Researcher: The target is a DUF1659 domain-containing protein from Natronincola peptidivorans, possibly just one domain of it. The binding site spans a helix, neighbouring strands and loops.

Target sequence: MPVTKFNESKYASVRFITETDLNGNHKYSTRRVANMKPTATLTAMYNTAASVIGLSKFQAETVVGTEQYQIVES

Starting minibinder, 77 residues: SNYFLRDFAEVANVLAEIAEDDDDSSKVFKKFMKAAKDVRKADSPAEVKKRLKKAADKVGKVNPKLGKALRKAAKQV

Modelled complex:
């Protein structure tokens, strides 16, 4: 009875820099920018996120990948 | 004033499909990034709508589905 992933989802988020004060301190806003297939490569996730960042006036600090799944016995 | 939060969900979903499945995805991404650069320079919702329509036309030549997504985004501005 193998233990497997079930209902796997994967998405990319971007942490945007939305303000920089006079002291150089940043304020951030994190947004989910792309739903990906569970089989998506890191390259596909990054290219998708970078394309969405291209529409934004805000600078992007980082791209974050998230994977979620249930662990089940099949 | 929070213009980076424009609803680009359908555009993002199409871009994800292209990145995952399209053999010639680099050409599409280059065309998209060039058009996106123009869109992000817009300083009003009306100008965003106009530039999204232009981007839809240009990008649609290399990927019709992405062009349709951009045009739908323009209608939502």
């Amino acid at each position: 009875m193998p233990v497997t992933k079930f209902n796997e989802s994967k998405y990319a988020s971007v942490r945007f820099i939305t303000e920089t004060d006079l002291n150089g301190n940043h304020k951030y806003s994190t947004r989910r920018v792309a739903n990906m297939k569970p089989t998506a490569t890191l390259t596909a996730m990054y290219n998708t996120a970078a394309s969405v960042i291209g529409l934004s006036k805000f600078q992007a600090e980082t791209v974050v990948g998230t994977e979620q799944y249930q662990i089940v016995e099949s | 004033s929070n213009y980076f939060l424009r609803d680009f969900a359908e555009v993002a979903n199409v871009l994800a499909e292209i990145a995952e499945d399209d053999d010639d995805s680099s050409k599409v991404f280059k065309k998209f990034m060039k058009a996106a650069k123009d869109v992000r320079k817009a300083d009003s919702p009306a100008e965003v709508k106009k530039r999204l329509k232009k981007a839809a036309d240009k990008v649609g030549k290399v990927n019709p589905k992405l062009g349709k997504a951009l045009r739908k985004a323009a209608k939502q501005v």

Modeller: Every structure and binding outcome here is a prediction from modelled complexes, not a measurement.

Researcher: What does E20->L/D43->E do to the binder? E20, in its first helix, lies against target M36, K37 and A40 and hydrogen-bonds to the K37 backbone. Loop residue D43 grazes K37's distant counterpart, target K57.

Modeller: This mutant is predicted to bind much more weakly, and cannot be placed reliably. Leucine has no side-chain hydrogen bond to offer, which may matter, but the two swaps aren't separated.

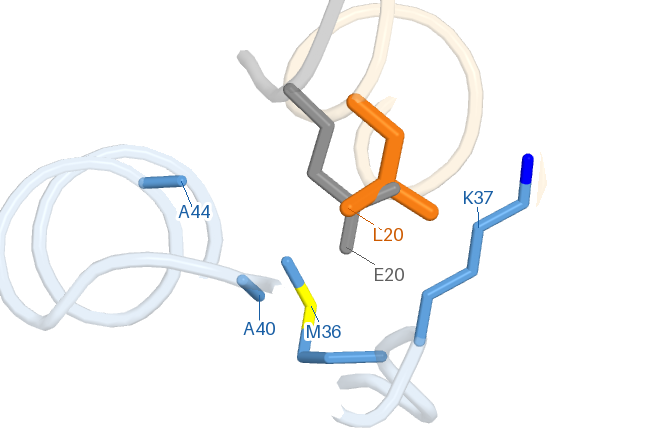
E20->L near target M36, K37 and A40, with the old side chain gray, the new one orange and target residues blue. In every panel, a dashed line is a polar contact in that particular model; the discussion ignores those that don't recur across predictions.

Researcher: And F29->D/K41->R, in the second helix? F29 rests on target N47 and S51, while K41 brushes K57.

Modeller: Predicted binding is about the same, so the parent sequence, the best so far, stays. D29 only skims S51, and R41 has no lasting contact. Binder L5 gains target F16 as binder M33 loses G54. The ring at 29 seems dispensable in this setting.

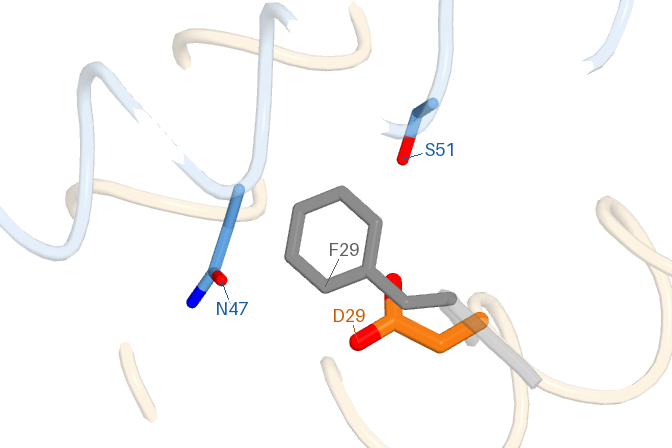
F29->D beside target N47 and S51.

Researcher: What about A16->K? This first-helix alanine sits against target M36.

Modeller: It is predicted to bind more weakly, with no dependable placement. A long, charged side chain probably fits poorly where a methyl group meets methionine.

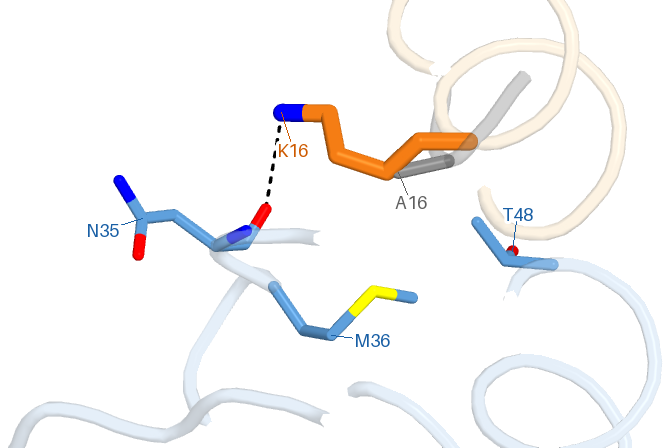
A16->K near target N35, M36 and T48.

Researcher: How does N13->L/A16->M fare? Besides A16's contact with M36, binder N13 lightly touches target N35.

Modeller: The prediction is much weaker binding, again without a trustworthy arrangement. Methionine may crowd position 16, and leucine removes a polar group near N35. Either could contribute.

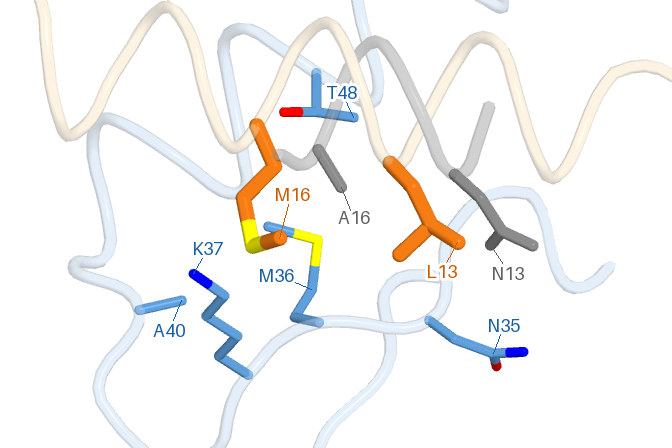
N13->L/A16->M near target N35, M36 and K37.

Researcher: What happens with A12->G? That first-helix alanine grazes target V33, A34, T48 and V52.

Modeller: This mutant is predicted to bind much more tightly and becomes the parent sequence. G12 grazes the same residues, but binder N13 now hydrogen-bonds to the N35 backbone. L5 also gains target F16, while M33 loses G54. Glycine usually costs helix stability, yet removing the methyl may let this helix settle closer to the target's strand.

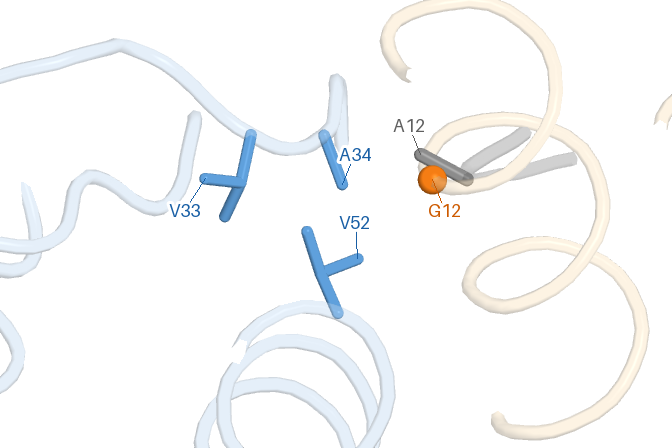
A12->G facing target V33, A34 and V52.

Researcher: And D21->V? The binder's loop aspartate forms a salt bridge with target K37.

Modeller: Binding is predicted to be weaker. Valine makes no sustained contact and cannot pair with lysine's positive charge, so the lost bridge is the likely cause.

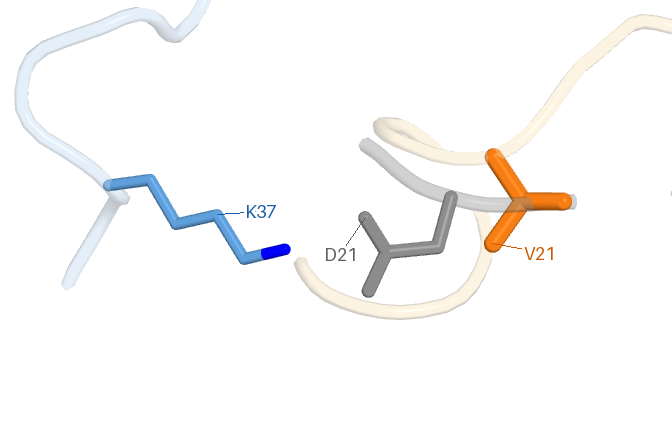
D21->V near target K37.

Researcher: What of K30->A, in the second helix? The lysine has no regular partner on the target.

Modeller: Predicted binding is essentially unchanged, and the swap isn't kept. Alanine also stays clear of the target. Binder F4 picks up target F16 and V52, without evident benefit.

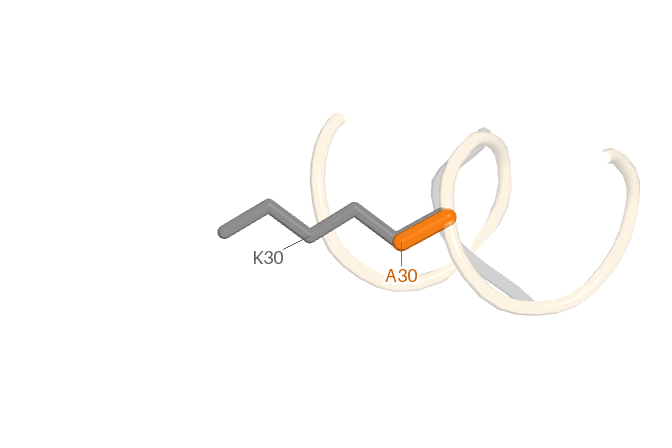
K30->A, with no target residue close enough to draw.

Researcher: How about F29->H? In the current parent sequence, F29 leans on target S51.

Modeller: The mutant is predicted to bind more weakly. Histidine hydrogen-bonds to S51 and binder F8 gains target F16, while E20 loses A40. A new hydrogen bond need not repay the cost of displacing water. Still, aspartate was tolerated here in an earlier background, so polarity alone doesn't explain this.

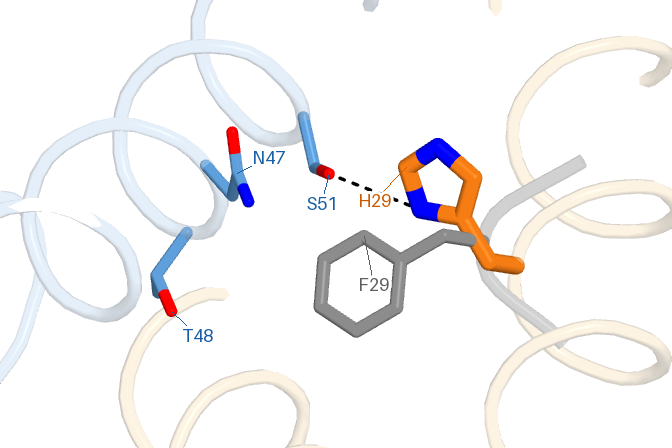
F29->H near target N47, T48 and S51.

Researcher: And A19->S/F29->L? First-helix A19 rests against target A44, and F29 against S51.

Modeller: Weaker binding is predicted. S19 merely brushes T48, and L29 brushes S51. Binder E20 also loses M36, A40 and its bond to the K37 backbone. The end of the first helix may have shifted, though neither swap can be singled out.

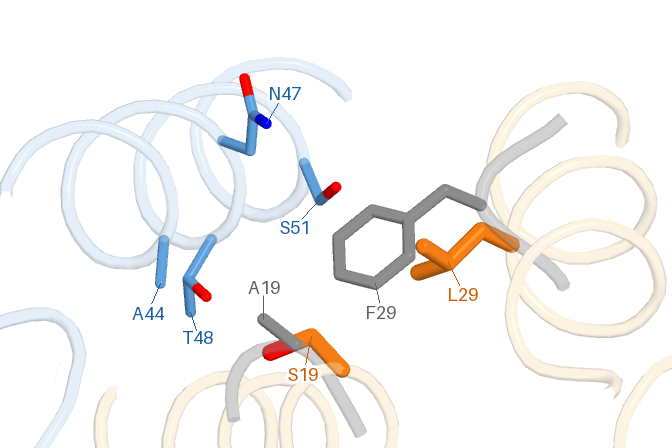
A19->S/F29->L near target A44, T48 and S51.

Researcher: What does A9->M/F32->L do? A9, in the first helix, skims target V33. F32, in the second, covers target S51 and L55.

Modeller: It is predicted to bind more weakly. M9 reaches R32, V33 and A34, and binder R40 gains packing against G54. However, L32 keeps only L55, and binder F29, A36 and V39 lose S51, G54 and L55 respectively. Looser packing along the second helix may outweigh the gains.

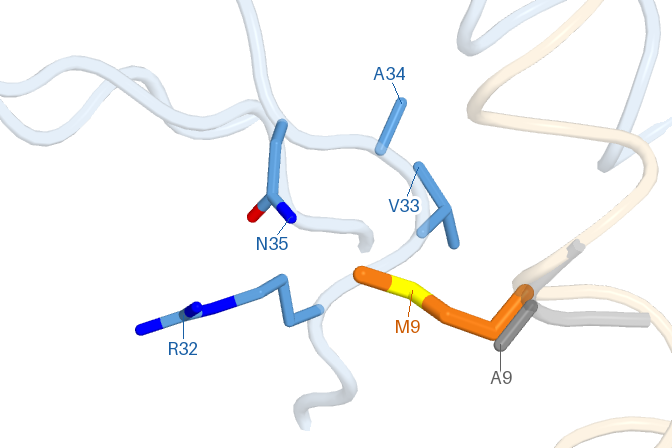
A9->M beside target R32, V33 and A34.

Researcher: What about F32->Y, at that same contact with S51 and L55?

Modeller: This one is predicted to bind much more weakly. Tyrosine keeps both contacts and hydrogen-bonds to the S51 backbone, but binder F29 loses S51 and A36 loses G54. Accommodating the hydroxyl probably disturbs a close fit between the helices.

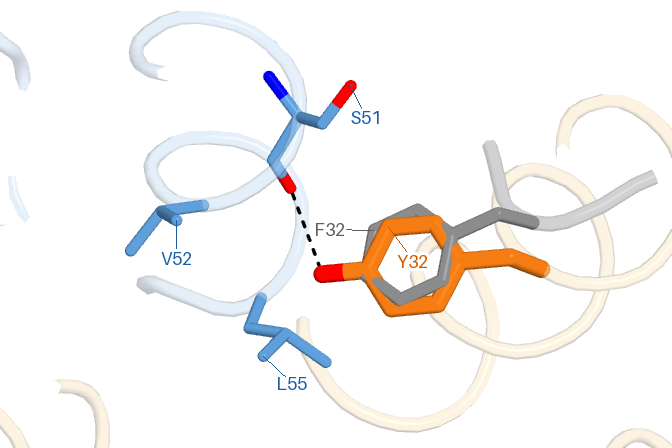
F32->Y against target S51, V52 and L55.

Researcher: And A16->S, where alanine meets target M36?

Modeller: Binding is predicted to weaken. Serine retains M36 and hydrogen-bonds to the N35 backbone, while binder F4 gains target F58. The contacts don't explain the decline. Together with the lysine result, it suggests a snug spot that suits a small nonpolar group.

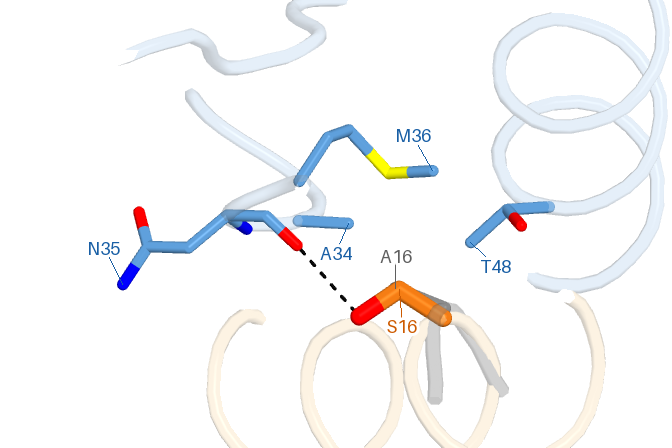
A16->S near target A34, N35 and M36.

Researcher: How does F4->Y/A16->S compare? Loop residue F4 only grazes target L55 in the parent sequence, and A16 touches M36.

Modeller: It is predicted to bind more weakly than the parent sequence. Y4 has no stable contact, S16 behaves as before, and binder R6 approaches target R31, a potentially repulsive pairing. Serine alone already lowers predicted binding, so tyrosine's share is unclear.

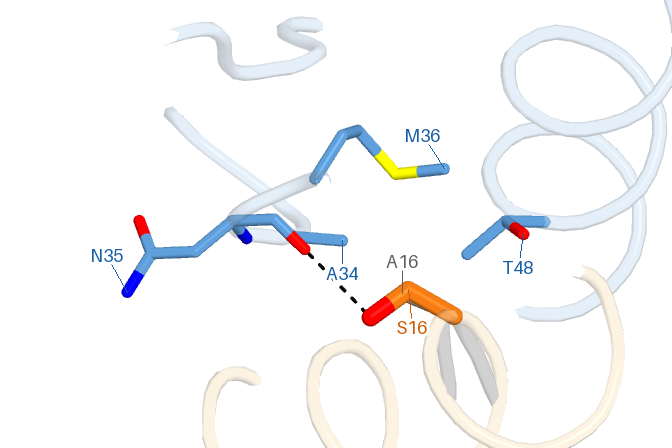
A16->S beside target N35, M36 and T48.

Researcher: What about A36->Q/L52->A? Second-helix A36 nestles against target G54 and L55, and third-helix L52 just reaches L55.

Modeller: The prediction is weaker binding. Q36 hydrogen-bonds to the S51 and G54 backbones and keeps G54 packing, but gives up L55. Binder A52 makes no lasting contact. Despite gains for binder Y3, F29 and R40, L5 loses F16, V39 loses L55 and A42 loses its backbone bond to K57. Reduced cover over L55 is a plausible cause, with either swap contributing.

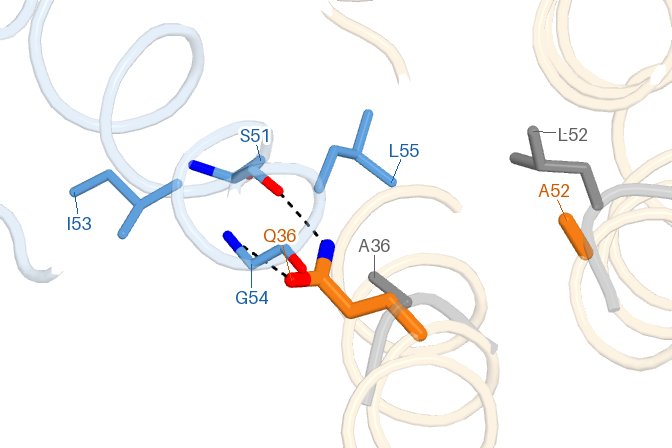
A36->Q/L52->A near target S51, G54 and L55.

Researcher: And F8->N/E20->L? Binder F8, just before the first helix, lies on target L55. E20 contacts M36, K37 and A40 and bonds to the K37 backbone.

Modeller: The mutant is predicted to bind much more weakly. N8 only brushes V33, V52 and L55, and L20 keeps just its packing against K37. Losing both an aromatic contact and a hydrogen bond probably loosens the two ends of the helix.

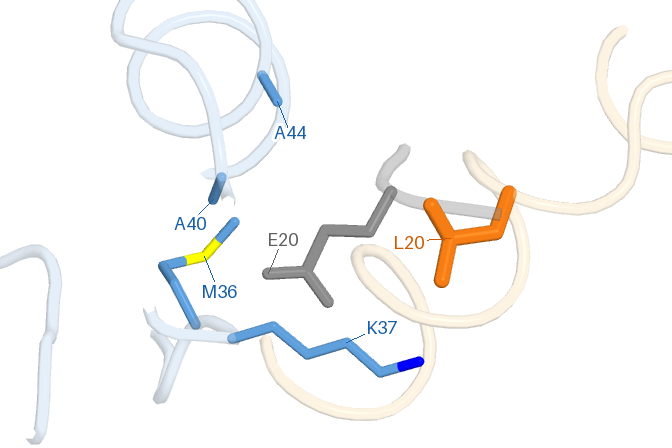
E20->L near target M36, K37 and A40.

Researcher: What does A9->L/E20->Q do? A9 skims target V33, and E20 has those same contacts with M36, K37 and A40.

Modeller: It is predicted to bind more tightly and becomes the parent sequence. L9 lies across R32, V33 and A34. Q20 preserves glutamate's contacts, including the K37 backbone bond, so that arrangement apparently needs no negative charge. Added strand coverage may help, but neither swap is isolated, and methionine at 9 made similar contacts in a mutant predicted to bind more weakly.

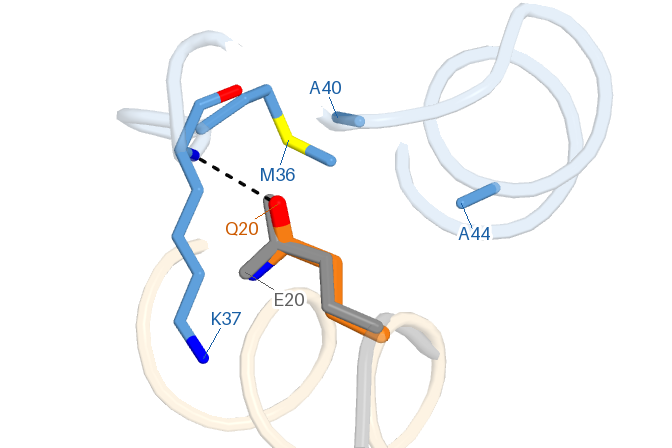
E20->Q beside target M36, K37 and A40.

Researcher: Which design is best overall?

Modeller: The one carrying A9->L/A12->G/E20->Q. It is predicted to bind much more tightly than the start, with a confidently modelled interface.

Final sequence: SNYFLRDFLEVGNVLAEIAQDDDDSSKVFKKFMKAAKDVRKADSPAEVKKRLKKAADKVGKVNPKLGKALRKAAKQV

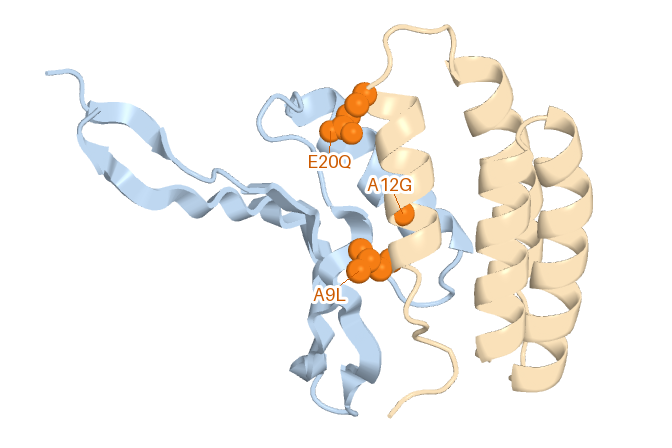
The whole final complex, with the target pale blue, the binder pale orange and side chains that differ from the start as orange spheres.

Researcher: What does this target want from a binder?

Modeller: The predictions favor nonpolar cover over the target's helix around S51, G54 and L55, supplied by binder F8, L15, F32, A36 and V39, with R40 bonding to the G54 backbone. Binder L5 covers target F16, R31 and F58.

Along the first helix, they favor glycine at 12, the clearest single gain, and alanine at 16 against M36. Leucine at 9 and alanine at 19 also fit, though the evidence comes from paired swaps. The favored polar contacts are N13 to the N35 backbone and glutamine or glutamate at 20 to the K37 backbone. Aspartate at 21 is worth keeping, although its salt bridge is not among the final model's contacts.

They argue against larger or polar residues at 16, tyrosine at 32, histidine at 29, valine at 21 and, less certainly, leucine at 20. Extra hydrogen bonds at 16, 29, 32 and 36 all accompany weaker predicted binding, so preserving the close fit appears to matter more than adding them.